# Mutating a nanobody against a fungal EthD domain

A proline flanked by two glycines marks the loop between two helical stretches of the target, an EthD domain-containing protein from Hypocreales. This loop, the helices and a nearby strand formed the site for a 122-residue nanobody. All structures and binding effects here were computed, and none was measured in a laboratory.

Target sequence: MSYVVTVLYPHREGATFDHKYYLDKHMPLVDRHWKPAGLQKWEIVDFDFSADGKAPQFSVAAVLTWKDEESSKAALAGPGGAEIVGDIVKFSSEQPIIIAGRLAATG

Starting nanobody: QVQLVETGGGLVQAGGSLRLSCAASGNISGLIVMGWYRQAPGKQRELVAAITRNGFPIYADSVQGRFTISRDNAKNAVYLQMNSLTPEDTAVYFCNAYILRSSPGAILEGYWGQGTQVTVSS

The predicted pose of the binder on its target:
Amino acid sequence: MSYVVTVLYPHREGATFDHKYYLDKHMPLVDRHWKPAGLQKWEIVDFDFSADGKAPQFSVAAVLTWKDEESSKAALAGPGGAEIVGDIVKFSSEQPIIIAGRLAATG
Amino acid sequence: QVQLVETGGGLVQAGGSLRLSCAASGNISGLIVMGWYRQAPGKQRELVAAITRNGFPIYADSVQGRFTISRDNAKNAVYLQMNSLTPEDTAVYFCNAYILRSSPGAILEGYWGQGTQVTVSS
């Protein structure tokens, strides 16, 4: 059963996010290490709208679809995990929030 | 509250060796990666070596083959064996830890030690 991990980078005044580094360097690094470990796809969302008219609470999300829950939960402790985690400081001033769950439905 | 305590820094002649130690204490449930960064005067802090809880290491190209990172899960400690040191290795070495807090909206939290000076004389 597919398992979806969403990595959310907080939006706040003074926060920085280097989109070019993220797409050109970080995501290829993620792809190289985590595709063999069960990552099936990744999608990046740049948030620019909140329905309440306020600035979005998050600036960027990475939506990571994994083959199963076990693979997704083992990834950070597995091969490449230290490199991927240590790379965050190169593109984000903010620590991410990570939420995850089973893929319940598609349309 | 997380504390990282580094030991083992000092002055050594080129070609020599040092072993750095770092122990994590406090609220360390979810500790998943520990490692070492270094910062020389006027330079950016750079990764030296890091290792996951399951024992998967990474090394900067500049230290590959000379440095070895290891870990002791029972002590929540990480060690950096530094061999064949050169003056280019002179820097403040910082212990680093990443902890994944297991709660709704889990947060990946990074923590740093105070640093230990390594000086390699020629």
């Amino acid at each position: 059963m597919s398992y979806v991990v969403t990595v959310l980078y907080p939006h706040r005044e003074g926060a920085t996010f280097d989109h070019k580094y993220y797409l050109d360097k970080h995501m290829p690094l993620v792809d190289r290490h985590w595709k063999p470990a069960g990552l099936q796809k990744w999608e990046i969302v740049d948030f620019d709208f909140s329905a309440d008219g306020k600035a979005p609470q998050f600036s960027v999300a990475a939506v990571l679809t994994w083959k199963d829950e076990e693979s997704s939960k083992a990834a950070l402790a597995g091969p490449g995990g230290a490199e991927i985690v240590g790379d965050i400081v190169k593109f984000s001033s903010e620590q991410p929030i990570i939420i995850a769950g089973r893929l319940a439905a598609t349309g | 509250q997380v504390q990282l305590v580094e030991t083992g820094g000092g002055l050594v002649q080129a070609g020599g060796s040092l072993r750095l130690s770092c122990a994590a204490s406090g609220n360390i449930s979810g500790l998943i990666v520990m490692g070492w960064y270094r910062q020389a005067p006027g330079k950016q802090r750079e990764l030296v070596a890091a290792i996951t809880r399951n024992g998967f290491p990474i090394y900067a190209d500049s230290v590959q083959g000379r440095f070895t990172i290891s870990r002791d899960n029972a002590k929540n400690a990480v060690y950096l064996q530094m061999n064949s040191l050169t003056p280019e290795d002179t820097a403040v070495y910082f212990c680093n830890a990443y902890i994944l807090r297991s709660s709704p909206g889990a947060i990946l939290e990074g923590y740093w030690g105070q640093g230990t000076q390594v000086t390699v004389s020629s």

Numbering runs sequentially along each chain rather than following an antibody scheme, and all mutations are in the binder. At the start, its CDR1 and CDR2 covered the target from Leu76 to Glu83, while CDR3 paired backbone to backbone with the target's Pro96 and Ile98. Each step was built on the running best, initially the starting nanobody, and compared with it.

## 1. Val33Leu + Asn54Trp + Ile107Glu

Val33 in CDR1 rested on the target's Ala82, Asn54 in CDR2 on its Ala77, and Ile107 in CDR3 grazed its Pro96 and Ile97. The trio was predicted to be severely damaging and was dropped. No reliable pose emerged. Crowding by tryptophan or charge beside a nonpolar strand were plausible causes, but could not be separated.

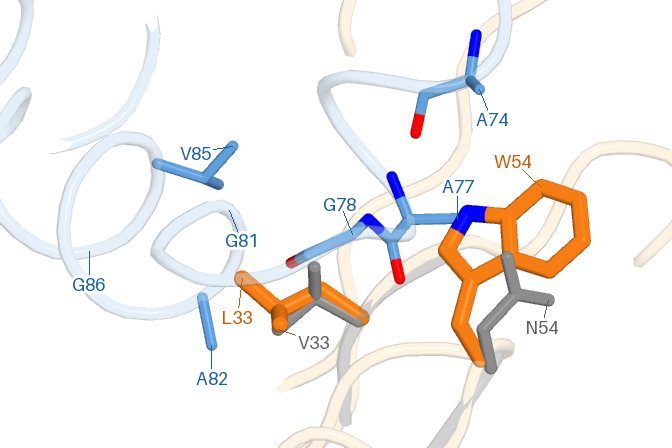
Asn54Trp and Val33Leu, overlaid on the earlier pose near the target's Ala77 and Ala82, with old side chains gray, new ones orange and target residues blue. Each close-up shows one of several predicted models, with close polar atoms joined by dashes; only those that persist from model to model count as bonds in the text.

## 2. Gly105Ile + Ala106Leu

In CDR3, Gly105 brushed the target's Ile98 and Ile99, and Ala106 shared a backbone hydrogen bond with that Ile98. The pair was predicted to be tolerated, with no real gain, so the running best stayed. Ile105 met the target's Ile97, while Leu106 kept the bond and added packing on Ile98. Extra nonpolar contact here apparently bought little.

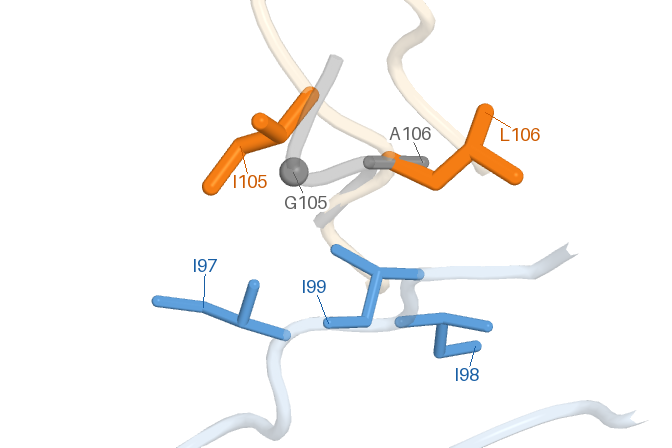
Ala106Leu and Gly105Ile beside the target's Ile97, Ile98 and Ile99.

## 3. Phe56Arg + Tyr98Phe

Phe56 in CDR2 covered the target's Gly78 and Pro79, and Tyr98 in CDR3 leaned on its Val85. Computed binding went down sharply, and the variant was discarded. It could not be placed with confidence. Arginine was the more drastic change and the likelier culprit, since that loop offers no acidic partner.

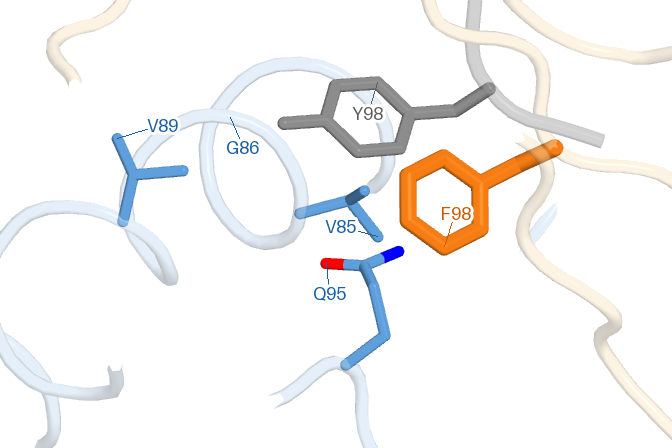
Tyr98Phe near the target's Val85, Val89 and Gln95.

## 4. Phe56Met + Leu108Ala

Besides removing the ring over the target's Gly78 and Pro79, this step shortened Leu108, which packed on the target's Pro96 and Ile98 and bonded to the Pro96 backbone. The result was expected to be a weaker binder and was not kept.

Met56 held only Pro79. CDR3 shifted along the target strand, pairing Ala108 with Ile98 and Ala106 with Ala100. Despite new contacts with the target's Lys73 and Gln95, the binder's Thr52 lost its hydrogen bond to Ala77, so a loosened CDR2 may have been the cost.

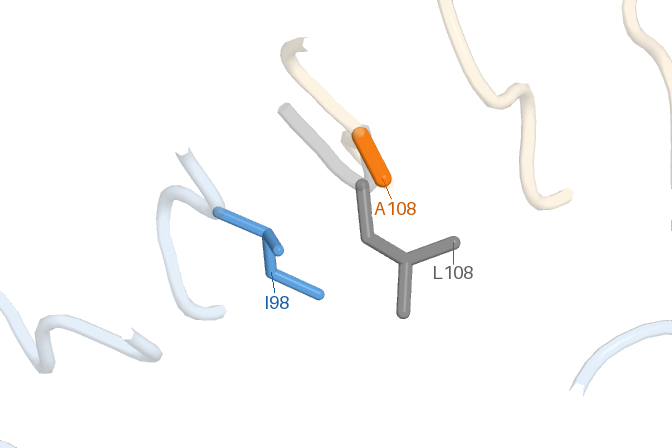
Leu108Ala by the target's Ile98, with the old binder overlaid on the new pose.

## 5. Asn54Arg + Ile107Leu

Asn54 sat against the target's Ala77, and Ile107 hardly reached its Pro96 and Ile97. These mutations were predicted to destabilize the complex and were set aside. Arg54 still touched Ala77, and Leu107 now packed on Ile97, so the contacts did not explain the decline.

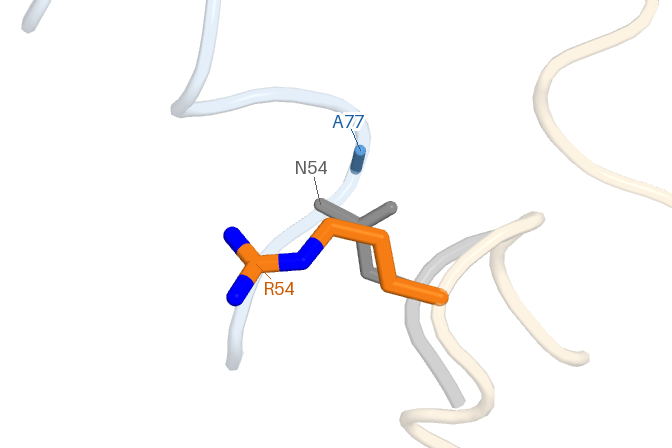
Asn54Arg next to the target's Ala77.

## 6. Asn54Gly + Phe56Asn

These two CDR2 residues together spanned the target's Ala77, Gly78 and Pro79. Computed binding fell, leaving the running best unchanged. Gly54 scarcely reached Ala77, and Asn56 kept only Pro79. Shrinking both at once probably left too little against the loop.

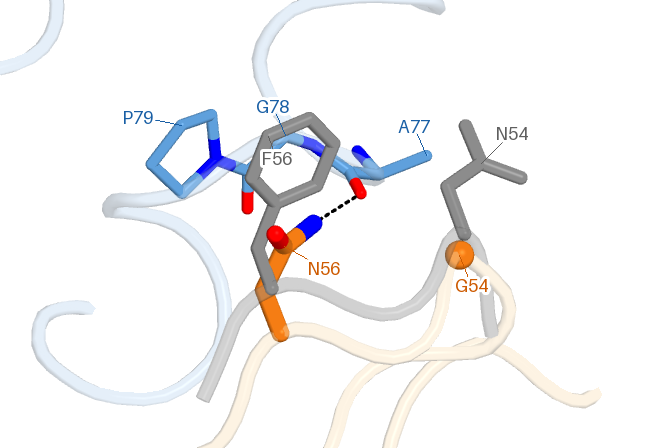
Phe56Asn and Asn54Gly along the target's Ala77, Gly78 and Pro79.

## 7. Ala106Ile + Ile107Val

Ala106 supplied a backbone bond to the target's Ile98, while Ile107 lay loosely by its Pro96 and Ile97. The pair was predicted to be damaging and was not adopted. Ile106 packed on the target's Ile98 and Ala100 but lost the bond, and Val107 only skimmed Ile98. Side-chain contact seemed a poor substitute for strand pairing.

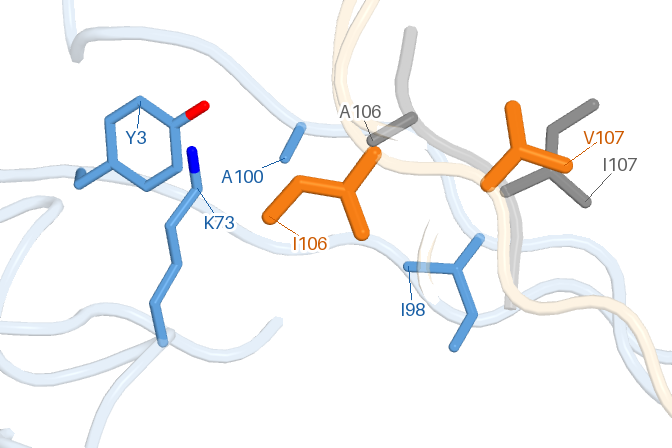
Ala106Ile and Ile107Val near the target's Ile98 and Ala100, with the old binder overlaid on the new pose.

## 8. Ala50Leu + Tyr98Asp

Ala50 in CDR2 just reached the target's Ala82, and Tyr98 rested on its Val85. A far weaker binder was expected, and both mutations were abandoned. The pose was uncertain. Aspartate would put a charge against a nonpolar surface, and leucine may have been too large opposite Ala82.

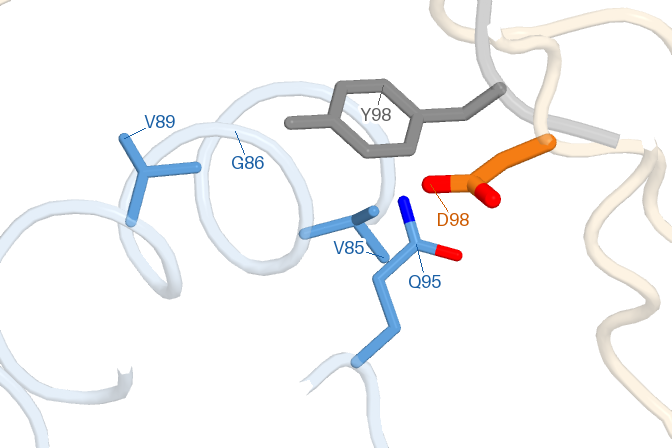
Tyr98Asp facing the target's Val85, Gly86 and Val89.

## 9. Tyr98Ser + Ala106Trp

Tyr98 covered the target's Val85, and Ala106 paired with its Ile98 backbone. Computed binding dropped, so neither mutation went forward. Trp106 reached the target's Tyr3, Val5, Ser72, Lys73, Leu76, Ile98 and Ala100, and hydrogen-bonded to Ser72. However, the backbone bond disappeared and Ser98 nearly let go of Val85. The broad new patch apparently could not repay those losses.

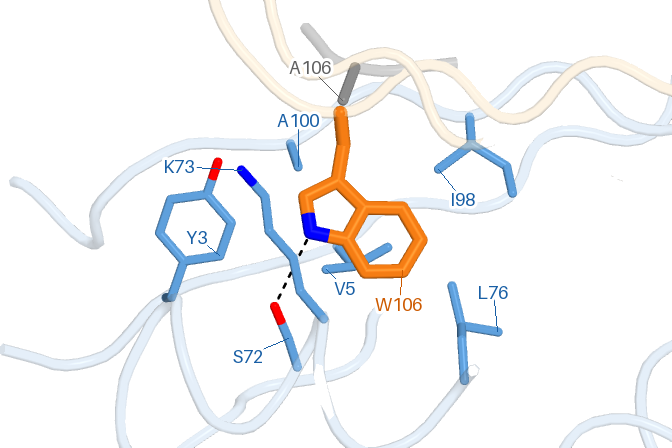
Ala106Trp among the target's Tyr3, Ser72, Leu76 and Ile98, with the old binder overlaid on the new pose.

## 10. Ile32Arg + Gly105Ala + Ile107Ser

Ile32 in CDR1 lay on the target's Leu76 and Ala77, while Gly105 and Ile107 made glancing contact from its Pro96 to Ile99. The set was predicted to destabilize the complex greatly and was dropped. No dependable pose remained. Arginine near the target's Lys73 might have been repelled, though the CDR3 changes could also have mattered.

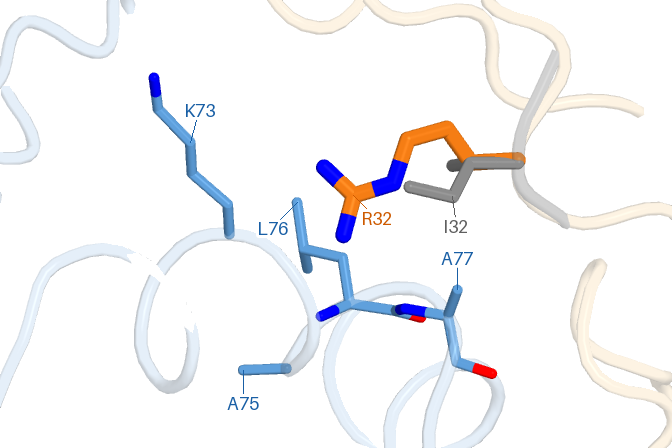
Ile32Arg, overlaid on the earlier pose near the target's Lys73, Leu76 and Ala77.

## 11. Phe56Leu + Gly105Met

Phe56 lay over the target's Gly78 and Pro79, and Gly105 passed close to its Ile98 and Ile99. This variant was expected to bind much more weakly and was discarded. With no trustworthy pose, the cause stayed unclear, but keeping position 56 hydrophobic was not enough in this pairing.

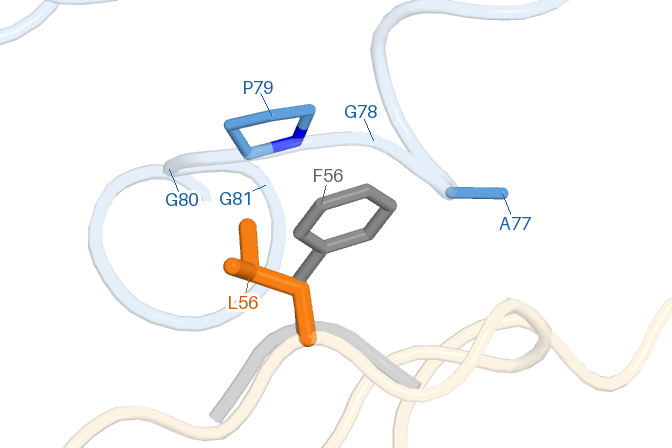
Phe56Leu, overlaid on the earlier pose by the target's Gly78, Pro79 and Gly80.

## 12. Thr52Arg + Ile58Asn

Thr52 hydrogen-bonded to the target's Ala77 backbone and nestled against Ala77, Gly81 and Ala82. Ile58 touched the target's Ala82 and Glu83. Replacing both was predicted to be highly damaging, and the running best stood. The binder had no settled position. Arginine probably could not fit where threonine approached the backbone so closely, and asparagine gave up nonpolar surface.

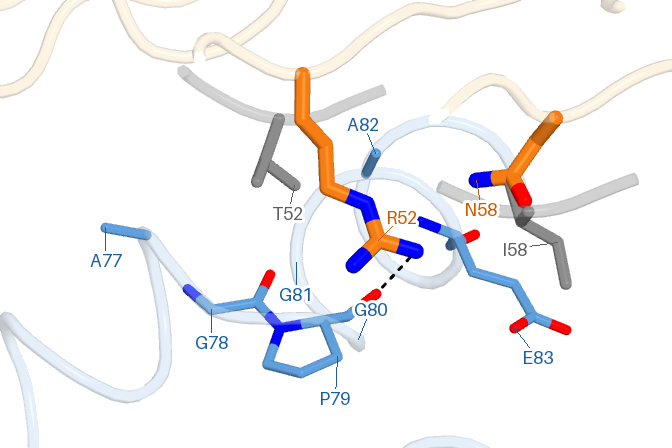
Thr52Arg and Ile58Asn against the target's Ala77, Gly81, Ala82 and Glu83.

## 13. Ile32Leu + Tyr98Asn

Ile32 contacted the target's Leu76 and Ala77, and Tyr98 its Val85. Computed binding went down, and the pair was left behind. The new residues kept the same partners, so the contacts gave no clear explanation, although asparagine offers a valine less nonpolar surface than a ring does.

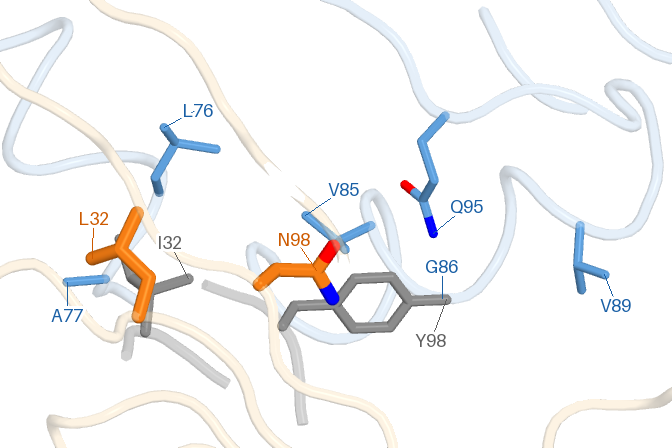
Ile32Leu and Tyr98Asn near the target's Leu76, Ala77 and Val85.

## 14. Phe56Val + Tyr98Ile

The aromatic residues on the target's Gly78 and Pro79 and on its Val85 both became branched aliphatics. The change was predicted to destabilize the complex severely and was not retained. No convincing pose was found. Perhaps these shorter side chains could not cover the same shallow surfaces.

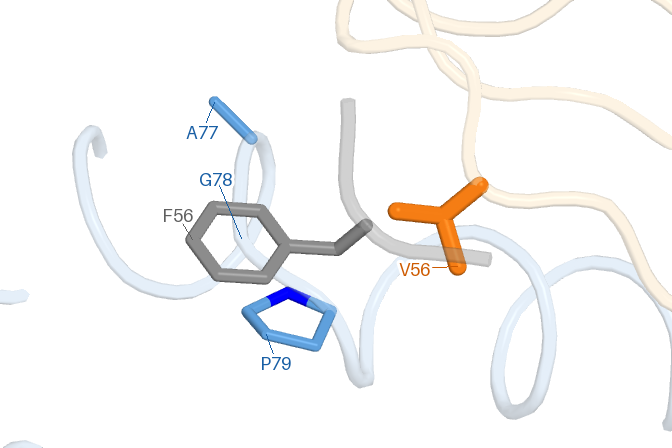
Phe56Val by the target's Ala77, Gly78 and Pro79.

## 15. Phe56Met + Tyr98Val + Gly110Asn

The same rings, over the target's glycine-proline loop and Val85, were replaced along with CDR3's Gly110, which grazed the target's Gln95. A much weaker binder was expected, so nothing was carried forward. The pose was unreliable. Met56 had been compatible with a pose in step 4, which cast suspicion on Val98 or the lost glycine.

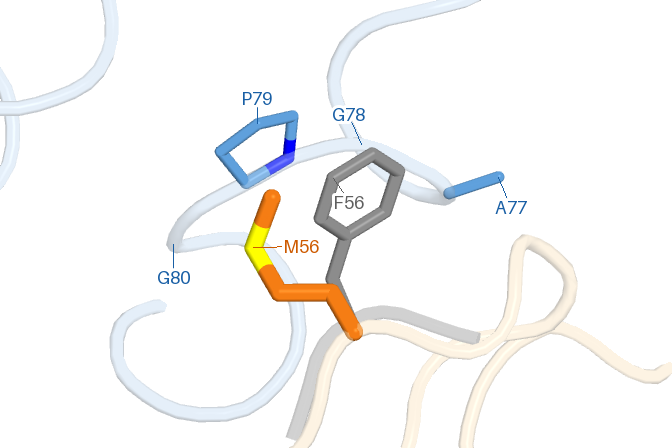
Phe56Met, overlaid on the earlier pose near the target's Gly78 and Pro79.

## 16. Ser29Asp + Ile58Val

Ser29 in CDR1 had no lasting target contact, and Ile58 sat on the target's Ala82 and Glu83. The pair was predicted to be advantageous and became the running best.

Asp29 likewise made no steady contact, and Val58 kept both partners. The gains lay in CDR3, where Leu100 met the target's Lys73, Leu108 reached its Leu76, and Ala106 bonded to its Ala100 backbone. The smaller valine may have let the binder settle differently, but neither mutation was tested alone.

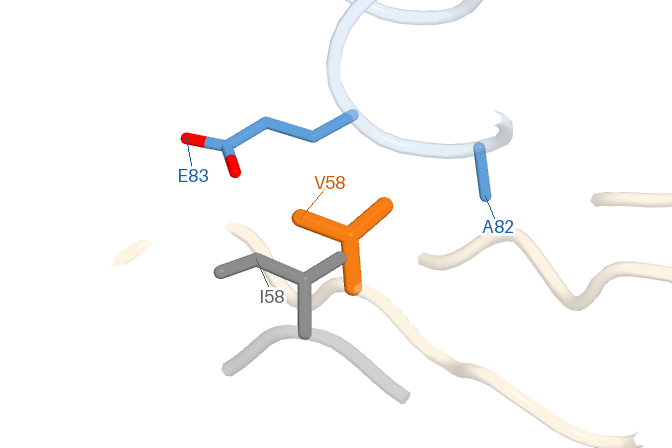
Ile58Val against the target's Ala82 and Glu83.

## 17. Phe56Asn + Gly105Ser + Ala106Val

In the new running best, Phe56 still covered the target's Gly78 and Pro79, while Gly105 brushed its Ala100 and Ala106 bonded to that residue's backbone. The trio was predicted to be damaging and was dropped.

Asn56 kept the loop contacts, and both it and Asn54 bonded to the target's Ala77 backbone. But Ser105 slid toward the target's Ile98 and Ile99, and Val106 took over the Ile98 backbone bond from Leu108. This slip in strand pairing was the likelier cost.

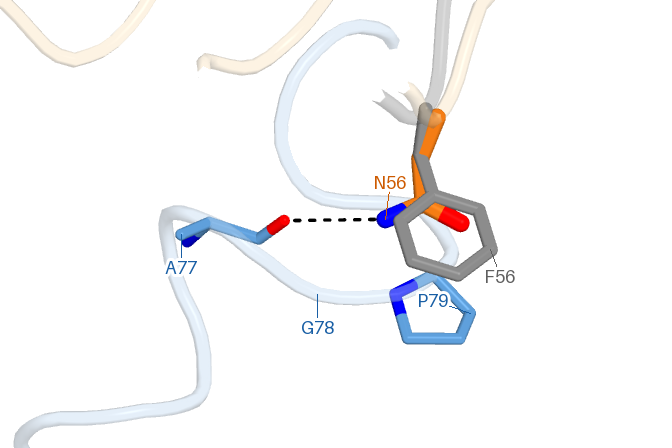
Phe56Asn beside the target's Ala77, Gly78 and Pro79.

## 18. Val33Ile + Phe56Asn

Val33 touched only the target's Ala82, and Phe56 its Gly78 and Pro79. Computed binding went up, and both mutations joined the running best.

Ile33 spanned the target's Leu76, Ala82 and Val85. Asn56 held the loop, and Asn54 gained a bond to the target's Ala77 backbone, although Thr52 lost touch with Gly81. Isoleucine's extra carbon plausibly filled a nonpolar gap. Asn56 had also appeared in two variants predicted to be weaker, so its value seemed to depend on the accompanying mutations.

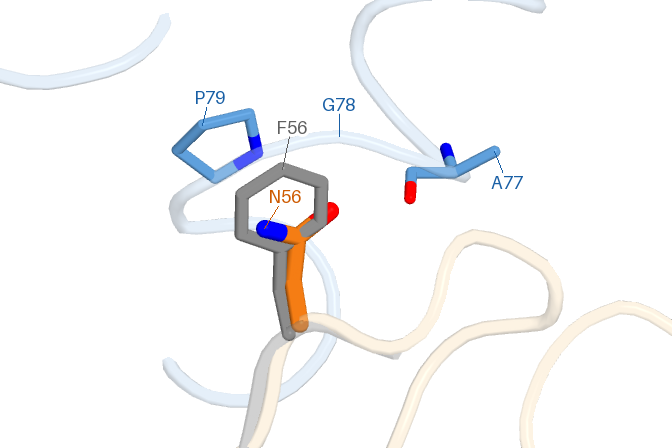
Phe56Asn at the loop by the target's Ala77, Gly78 and Pro79.

## 19. Ile32Glu + Arg53Met + Tyr98Phe

Ile32 rested on the target's Leu76 and Ala77, Arg53 in CDR2 had no steady partner, and Tyr98 touched the target's Val85. The combination was predicted to stabilize the complex and became the running best.

Glu32 kept Leu76, Met53 took up Ala77, and Phe98 reached the target's Val85, Gln95, Pro96 and Ile98. The binder's Ile33, Ala50 and Thr52 gained packing on the target's Gly81 or Ala82, while Asn54's hydrogen bond and CDR3's contacts with Lys73 and Ala100 were lost. Without its hydroxyl, the ring may have settled deeper between helix and strand. Yet Phe98 had fared badly alongside Arg56 in step 3, and no mutation here was isolated.

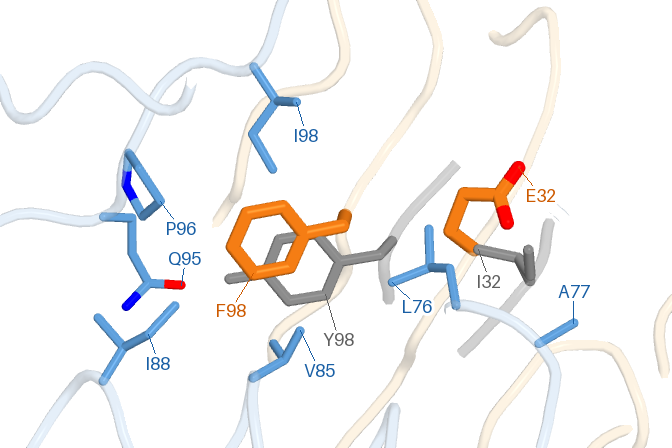
Tyr98Phe and Ile32Glu near the target's Leu76, Val85, Pro96 and Ile98.

## The final design

The best design carried Ser29Asp + Ile32Glu + Val33Ile + Arg53Met + Phe56Asn + Ile58Val + Tyr98Phe. It had a confidently modelled interface and was expected to be a far stronger binder than the start.

Final sequence: QVQLVETGGGLVQAGGSLRLSCAASGNIDGLEIMGWYRQAPGKQRELVAAITMNGNPVYADSVQGRFTISRDNAKNAVYLQMNSLTPEDTAVYFCNAFILRSSPGAILEGYWGQGTQVTVSS

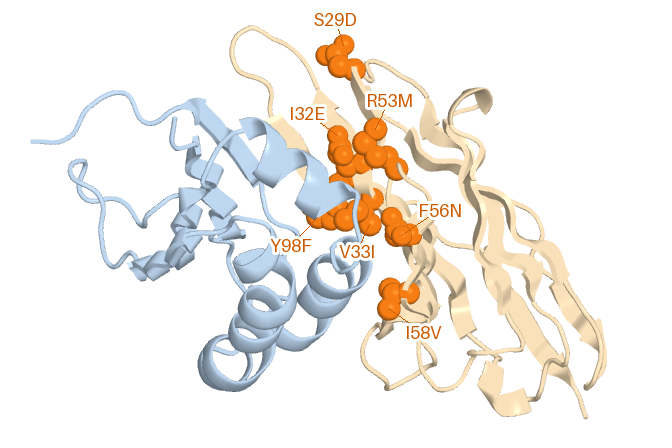
The whole final complex, with the target pale blue, the binder pale orange and side chains that differ from the start as orange spheres.

## What this target wants

The predictions favored compact side chains against the target's small helical residues. The binder's Ile33 bridged Leu76, Gly81, Ala82 and Val85, with Ala50 and Val58 also on Ala82. At the loop, Thr52 and Asn56 supplied hydrogen bonds to the target's Ala77 backbone, while Met53 and Asn54 packed on that alanine.

They also favored an aromatic ring at binder position 98, ultimately phenylalanine, between the target's Val85 and Pro96. Beside it, Leu108 maintained backbone pairing with the target's Ile98, and Asn96 bonded to its Gln95. Framework residues Tyr37, Leu47 and Trp112 completed the cover around the target's Gly86 and Val89.

Changes to avoid were arginine at binder positions 32, 52, 54 or 56, nonaromatic residues at 98, and larger residues at 106 that disturbed strand pairing. All were tried only in combination, so these warnings remain inferences. Overall, the predictions favored a close fit with intact backbone bonds over added bulk.